# Mutational analysis of a minibinder against a CFEM domain-containing protein

The target is a CFEM domain-containing protein.

Target sequence: MKLTTLLAVTLATLAASQTINDVPKCAIPCLDDAIKSKTSCDVKDYKCVCKKENFRKVQGAATACVVQKCGSDVALQQVLPATRKLCAAQ

Starting binder sequence: QKEEYRKAHREMLRIMREMIEKADDEDDKDFLKFLYNKLEKNPEGFDESGFKLMMELFEEESEDEEMMKLMKKFHKAYMEMMRALKNQ

Here is the predicted structure of the unmutated complex.
Amino acid sequence: MKLTTLLAVTLATLAASQTINDVPKCAIPCLDDAIKSKTSCDVKDYKCVCKKENFRKVQGAATACVVQKCGSDVALQQVLPATRKLCAAQ
Amino acid sequence: QKEEYRKAHREMLRIMREMIEKADDEDDKDFLKFLYNKLEKNPEGFDESGFKLMMELFEEESEDEEMMKLMKKFHKAYMEMMRALKNQ
């Protein structure tokens, strides 16, 4: 029972980590800066960031940076879906 | 042919200026200005993915019916521009 419980916790942590890894690396500095400037959330506190009011501010602030760093195709086809998936997992 | 393209491009720029003026959030204004500058500089190199991204973000966030109407007008003008490009 203790070993099974530890494995379940570990798997949940890995799943959350894999979801952020779906976000293209070029977008990460843009998102981190937006989180710092527009919210009171810790940069890695995705439950806080993904609250509707916070995420709206982050998304608004980060978009131009993401388009510049990743290009519009990556922003539309990879960054947007990955961030939506990340927040849906919260 | 090229006149239809230029008319559609001018209409797109006009609509985007109106969207910029009506946007409530400075970050939204900045993103729209960024897209406007790209469209103005290179009418033949239109950033289709950038405008699709704009539409996705604003449609999801906005309850402003006036802004949504402007976005639909913009998309219609974009389709006219794309048709004009294909006919060249």

All structures and effects on binding described here come from computational prediction, not laboratory measurement.

## 1. Ser49Ala + Leu57Ile

If Ser49Ala + Leu57Ile is applied to the binder, predicted binding falls sharply. In the parent sequence, Ser49 of helix 3 rests against target Ser72 and Asp73, hydrogen-bonding to the latter, while Leu57 meets target Gln59 and Thr63. Alanine removes a hydroxyl, and isoleucine moves a branch closer to the backbone. The mutant cannot be placed reliably on the target, and the two effects cannot be separated.

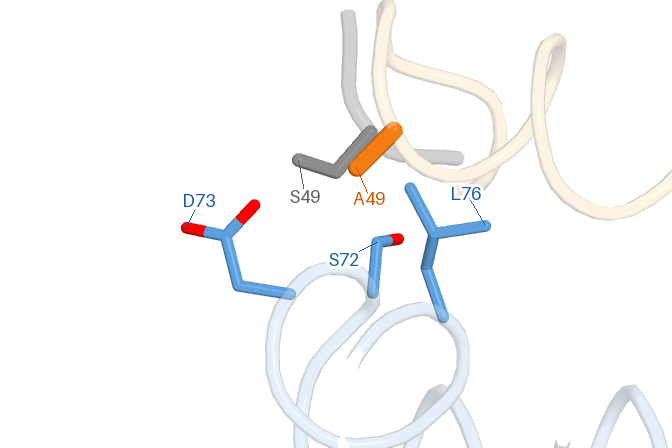
Ser49Ala beside target Ser72, Asp73 and Leu76, with the old side chain gray, the new one orange and target residues blue. Each close-up shows one of several predicted models, with close polar atoms joined by dashes; the text goes by what most predictions agree on, which may be fewer bonds.

## 2. Lys38Arg

The binder is altered by Lys38Arg, and its predicted grip is greatly loosened. Binder Lys38, in helix 2, only grazes target Ser72. Arginine keeps the positive charge, yet the modelled complex becomes uncertain. So marginal a contact does not explain the loss.

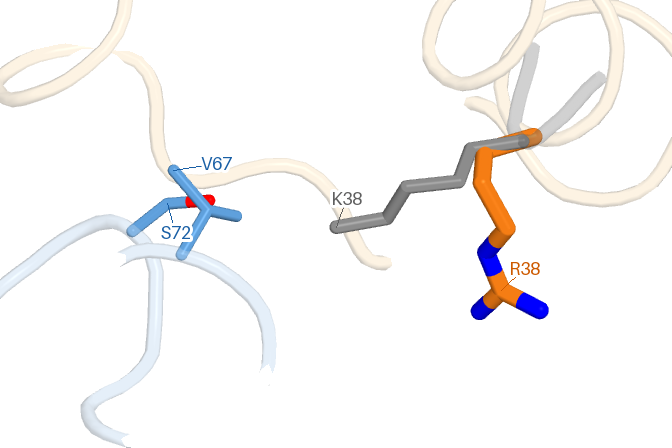
Lys38Arg, superimposed on the parent pose, near target Val67 and Ser72.

## 3. Lys38Arg + Glu61Gln

Following Lys38Arg + Glu61Gln, the binder is predicted to bind much more weakly. Binder Glu61, in helix 3, lightly brushes target Arg56 and Gln59, and glutamine removes its charge. No dependable binding geometry emerges. Since Lys38Arg alone produces a large loss in this background, the result says little about Gln61.

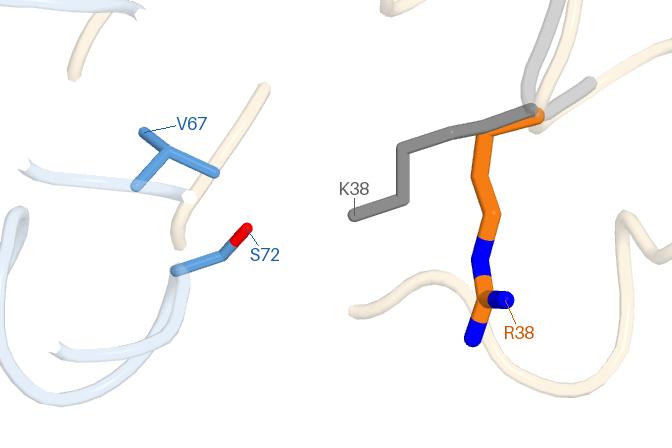
Lys38Arg, overlaid on the parent pose, with target Val67 and Ser72.

## 4. Phe34Trp + Glu61Met

Should Phe34Trp + Glu61Met be made, recognition of the target is expected to deteriorate. Binder Phe34, in helix 2, lies against target Val67 and Gln68. The larger indole may crowd this helical surface, although methionine also removes a charge near target Arg56. The mutant's placement is too uncertain to tell.

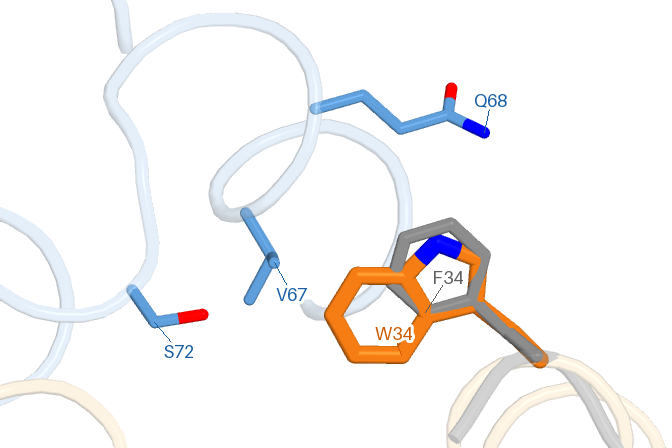
Phe34Trp, superimposed on the parent pose, beside target Val67, Gln68 and Ser72.

## 5. Ser49Val + Lys52Tyr + Glu60Tyr

The binder with Ser49Val + Lys52Tyr + Glu60Tyr is predicted to bind far less avidly than the parent sequence. Along helix 3, valine brings a branched side chain close to target Ser72 and Asp73, a ring replaces the flexible lysine lying on target Leu76, and Glu60 can no longer form its salt bridge to target Arg84. Any of these could account for the poorly defined complex.

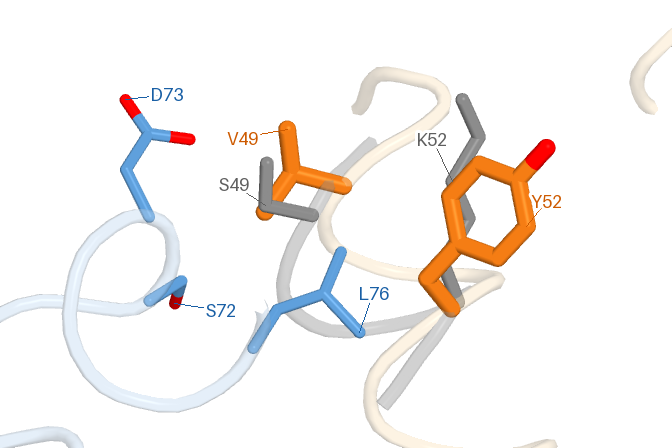
Ser49Val and Lys52Tyr, overlaid on the parent pose, with target Ser72, Asp73 and Leu76.

## 6. Tyr5Val + Leu39Ala

If Tyr5Val + Leu39Ala is applied, predicted binding goes up. Neither binder position, in helices 1 and 2 respectively, touches the target consistently before or after mutation. Both side chains shrink, which may change how the binder's own helices settle, but the contacts offer no direct explanation. This mutant becomes the parent sequence.

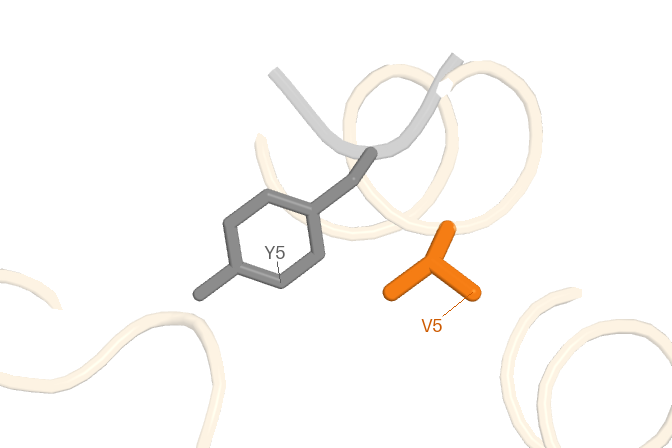
Tyr5Val, with no target residue near enough to be drawn.

## 7. Phe34Leu

The binder is altered by Phe34Leu, and its modelled grip is tightened. In the current parent, Phe34 leans only on target Val67, whereas leucine reaches Ala64, Val67 and Gln68. A smaller aliphatic side chain probably fits this stretch of target helix better than a flat ring. The gain belongs to this mutation alone, and Leu34 is carried forward.

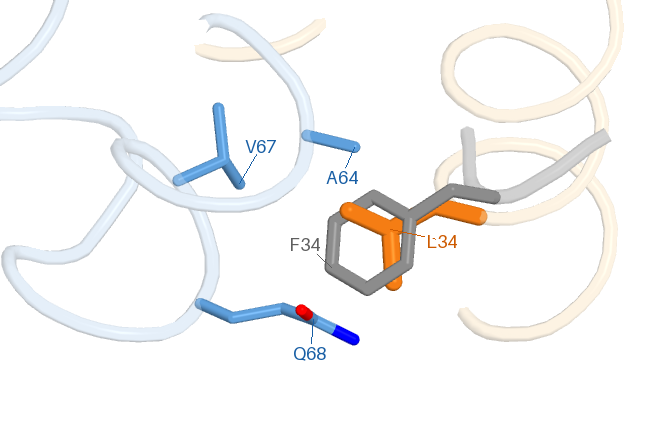
Phe34Leu against target Ala64, Val67 and Gln68.

## 8. Phe31Pro + Ser49Thr + Glu60Lys

Following Phe31Pro + Ser49Thr + Glu60Lys, predicted binding is much weaker. The parent's Phe31 covers target Thr63, Ser49 nestles against target Ser72, Asp73 and Leu76, and Glu60 pairs with target Arg84. Proline may distort helix 2, threonine adds a branch at close quarters, and lysine sets a positive charge opposite the arginine. With no trustworthy placement, their contributions remain unresolved.

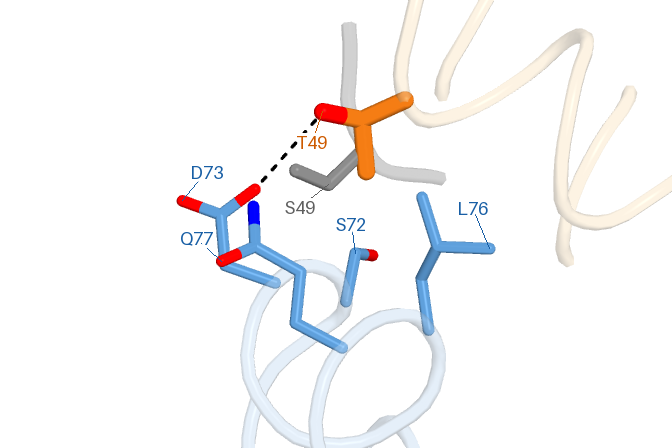
Ser49Thr among target Ser72, Asp73, Leu76 and Gln77.

## 9. Asp47Tyr + Lys52Gln + Leu53Tyr

Should Asp47Tyr + Lys52Gln + Leu53Tyr be made, predicted recognition deteriorates severely. Asp47, in the binder loop before helix 3, hydrogen-bonds to target Ser72, while Lys52 and Leu53 both lie on target Leu76. The mutant has no well-defined position on the target. Plausibly the tyrosines are too bulky here, although the shorter glutamine may also cover Leu76 less well.

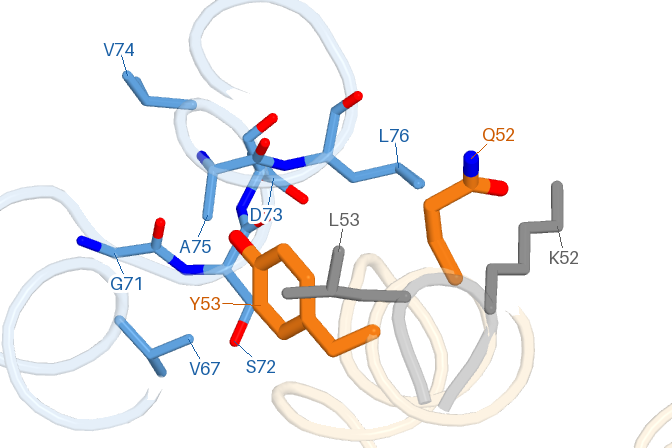
Leu53Tyr and Lys52Gln, superimposed on the parent pose, near target Val67 and the stretch from Gly71 to Leu76.

## 10. Lys52Tyr + Leu53Glu

The binder with Lys52Tyr + Leu53Glu is expected to bind far less avidly than the parent sequence. Both mutations affect contacts with target Leu76, and the docking becomes unreliable. Placing a carboxylate against this nonpolar surface is probably costly because it must shed water, but the accompanying tyrosine may share the blame.

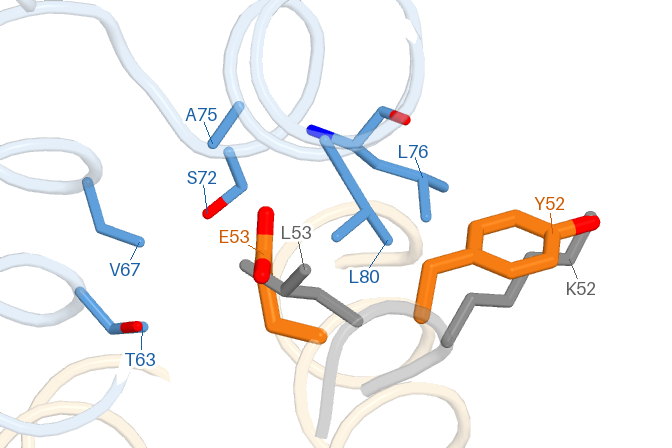
Leu53Glu and Lys52Tyr, overlaid on the parent pose, near target Thr63, Val67, Ala75, Leu76 and Leu80.

## 11. Leu34Trp + Leu57Glu

If Leu34Trp + Leu57Glu is applied, computed binding drops steeply. Tryptophan replaces the leucine fitted against target Ala64, Val67 and Gln68, and glutamate puts a charge where leucine covers target Gln59 and Thr63. As in mutant 4, the Trp34 complex is ill defined. This is consistent with a size limit at binder position 34, though neither mutant isolates it.

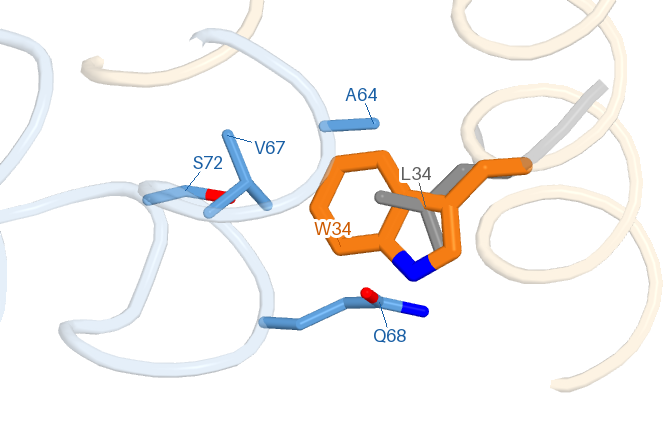
Leu34Trp, superimposed on the parent pose, beside target Ala64, Val67, Gln68 and Ser72.

## 12. Phe31Leu + Lys38Arg

The binder is altered by Phe31Leu + Lys38Arg, and its predicted grip stays about as it was. Leu31 preserves the contact with target Thr63. Arg38 hydrogen-bonds to target Ser72, which lysine only skims, and binder Leu53 also reaches Thr63. An aromatic ring thus seems dispensable at position 31, and Arg38 is tolerated in this setting, unlike in mutant 2. The parent sequence is retained.

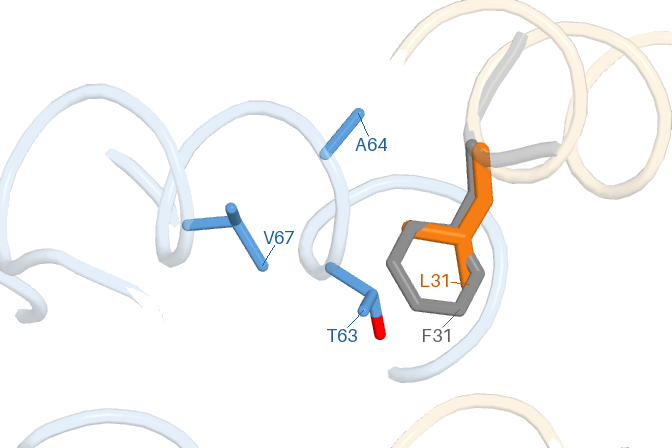
Phe31Leu beside target Thr63, Ala64 and Val67.

## 13. Leu53Gln + Glu60Thr

Following Leu53Gln + Glu60Thr, the binder is predicted to bind far more weakly. Glutamine puts a polar amide where leucine meets target Leu76, and threonine cannot form the salt bridge to target Arg84. No credible arrangement of the complex remains. Both changes plausibly matter, but their shares are unknown.

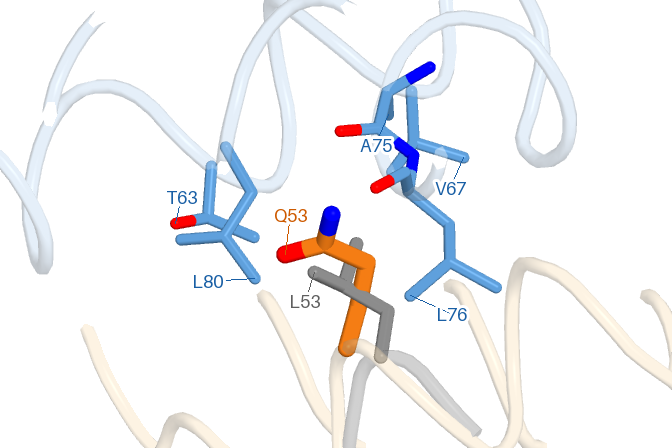
Leu53Gln, overlaid on the parent pose, among target Thr63, Val67, Ala75, Leu76 and Leu80.

## 14. Phe31Pro + Glu56Ser

Should Phe31Pro + Glu56Ser be made, predicted recognition worsens markedly. Pro31 still touches target Thr63, and binder Leu53 gains contact with target Ala75. In helix 3, however, the salt bridge from Glu56 to target Arg84 gives way to a hydrogen bond involving backbone. The lost charge pairing and proline's strain on helix 2 are both reasonable explanations.

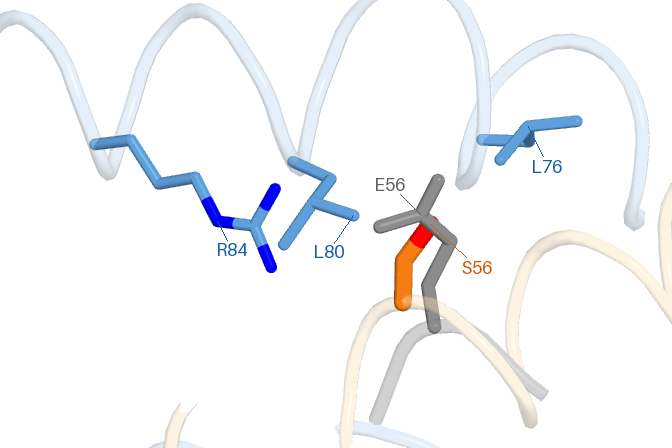
Glu56Ser near target Leu76, Leu80 and Arg84.

## 15. Phe31Tyr + Ser49Tyr

The binder with Phe31Tyr + Ser49Tyr is expected to bind less avidly than the parent sequence. Tyr31 extends from target Thr63 to Ala64 and Val67. Tyr49 keeps serine's neighbours and adds target Gln77, but loses the hydrogen bond to Asp73. Wider contact evidently need not mean better fit, perhaps because the added bulk hinders close approach of the helices.

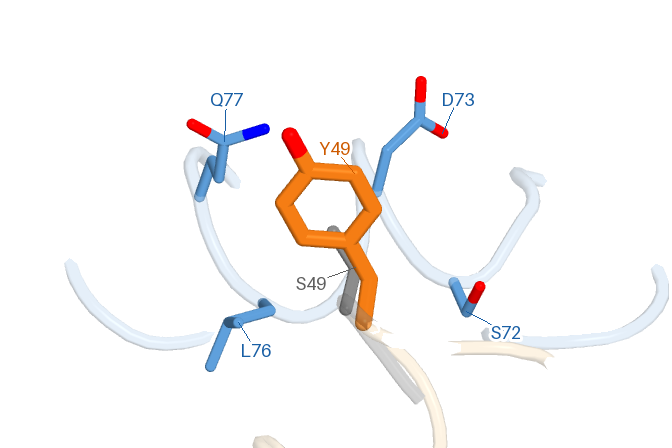
Ser49Tyr against target Ser72, Asp73, Leu76 and Gln77.

## 16. Asn42Ser + Asp47Pro + Met71Leu

If Asn42Ser + Asp47Pro + Met71Leu is applied, predicted binding goes down. Binder positions 42, in a loop, and 71, in helix 4, make no lasting contact with the target. Pro47 only brushes target Ser72, to which aspartate hydrogen-bonds. Binder Ser49 gains hydrogen bonds to Ser72 and the backbone of target Asp73, apparently without compensating. The change at 47 is the likeliest cause, though it is not isolated.

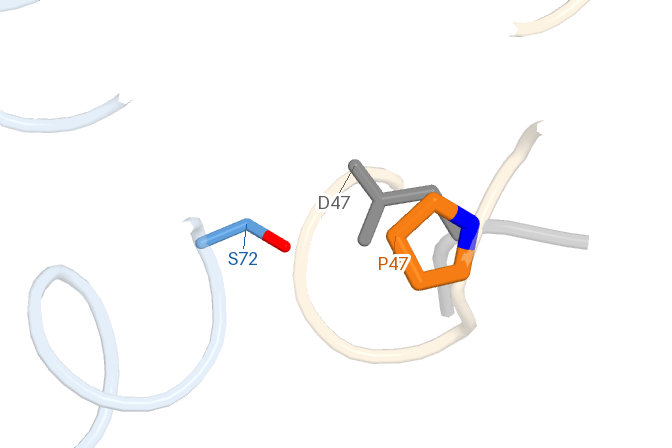
Asp47Pro beside target Ser72.

## 17. Lys38Asn + Asp47Lys

The binder is altered by Lys38Asn + Asp47Lys, and its computed grip is loosened. Asn38 loses lysine's faint contact with target Val67 and Ser72. Lys47 trades the hydrogen bond to Ser72 for a salt bridge with target Asp73, and binder Ser49 gains the same hydrogen bonds as in mutant 16. The new charge pair may be too exposed to water to repay what is lost.

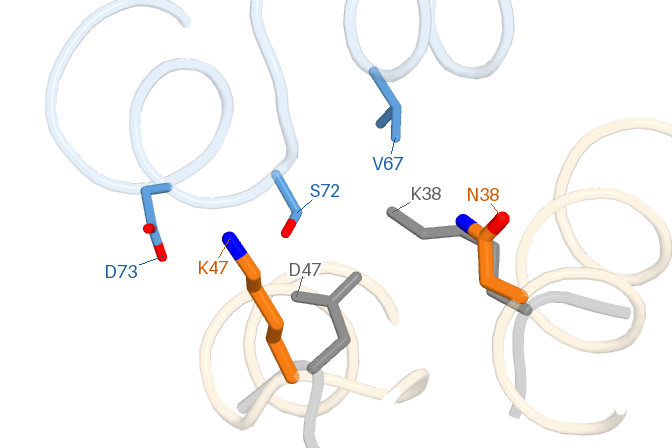
Asp47Lys and Lys38Asn near target Val67, Ser72 and Asp73.

## 18. Ala23Val + Lys38Arg

Following Ala23Val + Lys38Arg, the binder is predicted to bind more strongly. Position 23, in a binder loop, has no persistent target contact with either side chain. Arg38 lightly touches target Gln68 as well as Val67 and Ser72, and binder Phe31 now also rests on target Ala64. Helix 2 may sit more snugly, but neither mutation can be credited alone. Both enter the parent sequence.

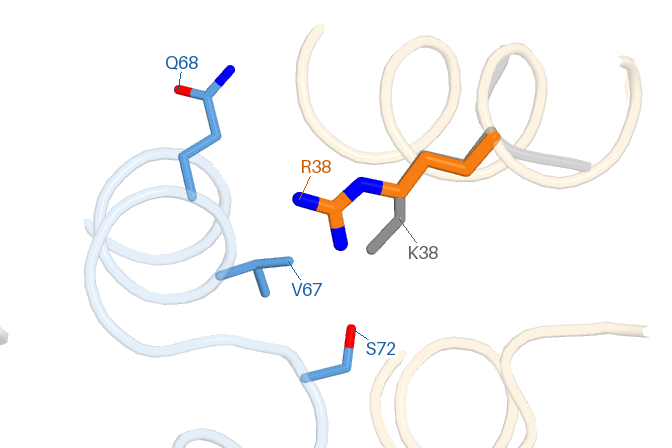
Lys38Arg alongside target Val67, Gln68 and Ser72.

## 19. Ser49Ala + Glu61Gln + Met71Leu

Should Ser49Ala + Glu61Gln + Met71Leu be made, predicted recognition improves. Ala49 keeps the contacts with target Ser72, Asp73 and Leu76 but gives up the hydrogen bond to Asp73. Gln61 only skims target Arg56 and Gln59, whereas this parent's Glu61 forms a salt bridge with Arg56. Leu71 stays clear of the target.

Both polar interactions therefore appear dispensable here, although the contacts do not explain the gain. The loss in mutant 1 may reflect Leu57Ile or the earlier background more than alanine itself. All three mutations are kept.

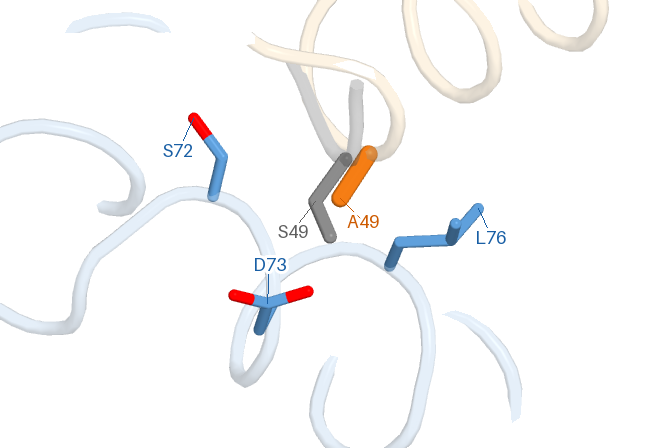
Ser49Ala with target Ser72, Asp73 and Leu76, the previous binder being overlaid on the new pose.

## The resulting design and what the target favors

Mutant 19 is the best design overall, with a confidently modelled interface and far better predicted binding than the starting binder. It carries Tyr5Val + Ala23Val + Phe34Leu + Lys38Arg + Leu39Ala + Ser49Ala + Glu61Gln + Met71Leu.

Final binder sequence: QKEEVRKAHREMLRIMREMIEKVDDEDDKDFLKLLYNRAEKNPEGFDEAGFKLMMELFEEQSEDEEMMKLLKKFHKAYMEMMRALKNQ

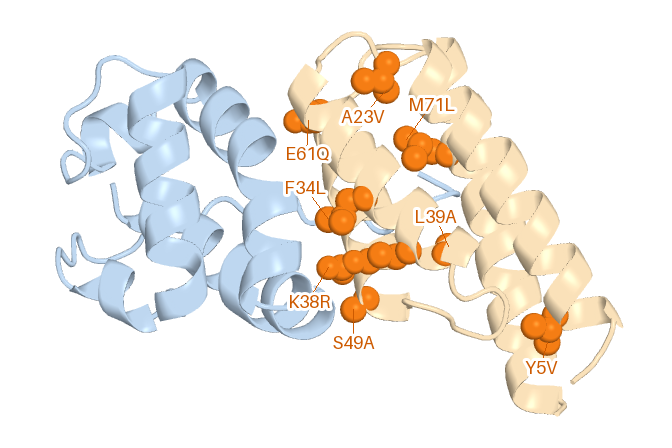
The final complex, with the target pale blue, the binder pale orange and side chains that differ from the start as orange spheres.

The predictions favor moderately sized nonpolar side chains along the target's helices. On binder helix 2, leucine at 34, against target Ala64, Val67 and Gln68, is the only improvement traced to a single mutation. Phenylalanine at 31 covers target Thr63 and Ala64, and leucine also seems acceptable. On helix 3, the favored design keeps Leu53 against target Leu76 and Leu80, Leu57 against target Gln59 and Thr63, and the long chain of Lys52 over Leu76. Position 49 appears to need a small residue, alanine or serine, beside target Ser72, Asp73 and Leu76.

Around these contacts, the predictions favor acidic binder residues: Glu56 and Glu60 pair with target Arg84, and Asp47 hydrogen-bonds to target Ser72. Binder Asp27, which is never varied, forms a salt bridge with the target's Lys38 and lies against its Gly60 and Ala61. Arginine at binder position 38 depends on context, and positions away from the interface also seem to matter.

The models disfavor tryptophan at binder position 34, proline at 31, larger residues at 49, polar or charged replacements for Leu53 and Leu57, and removal of the acids at 47, 56 and 60. These cautions rest on combined mutations, so they apply more firmly to the overall pattern than to any one position.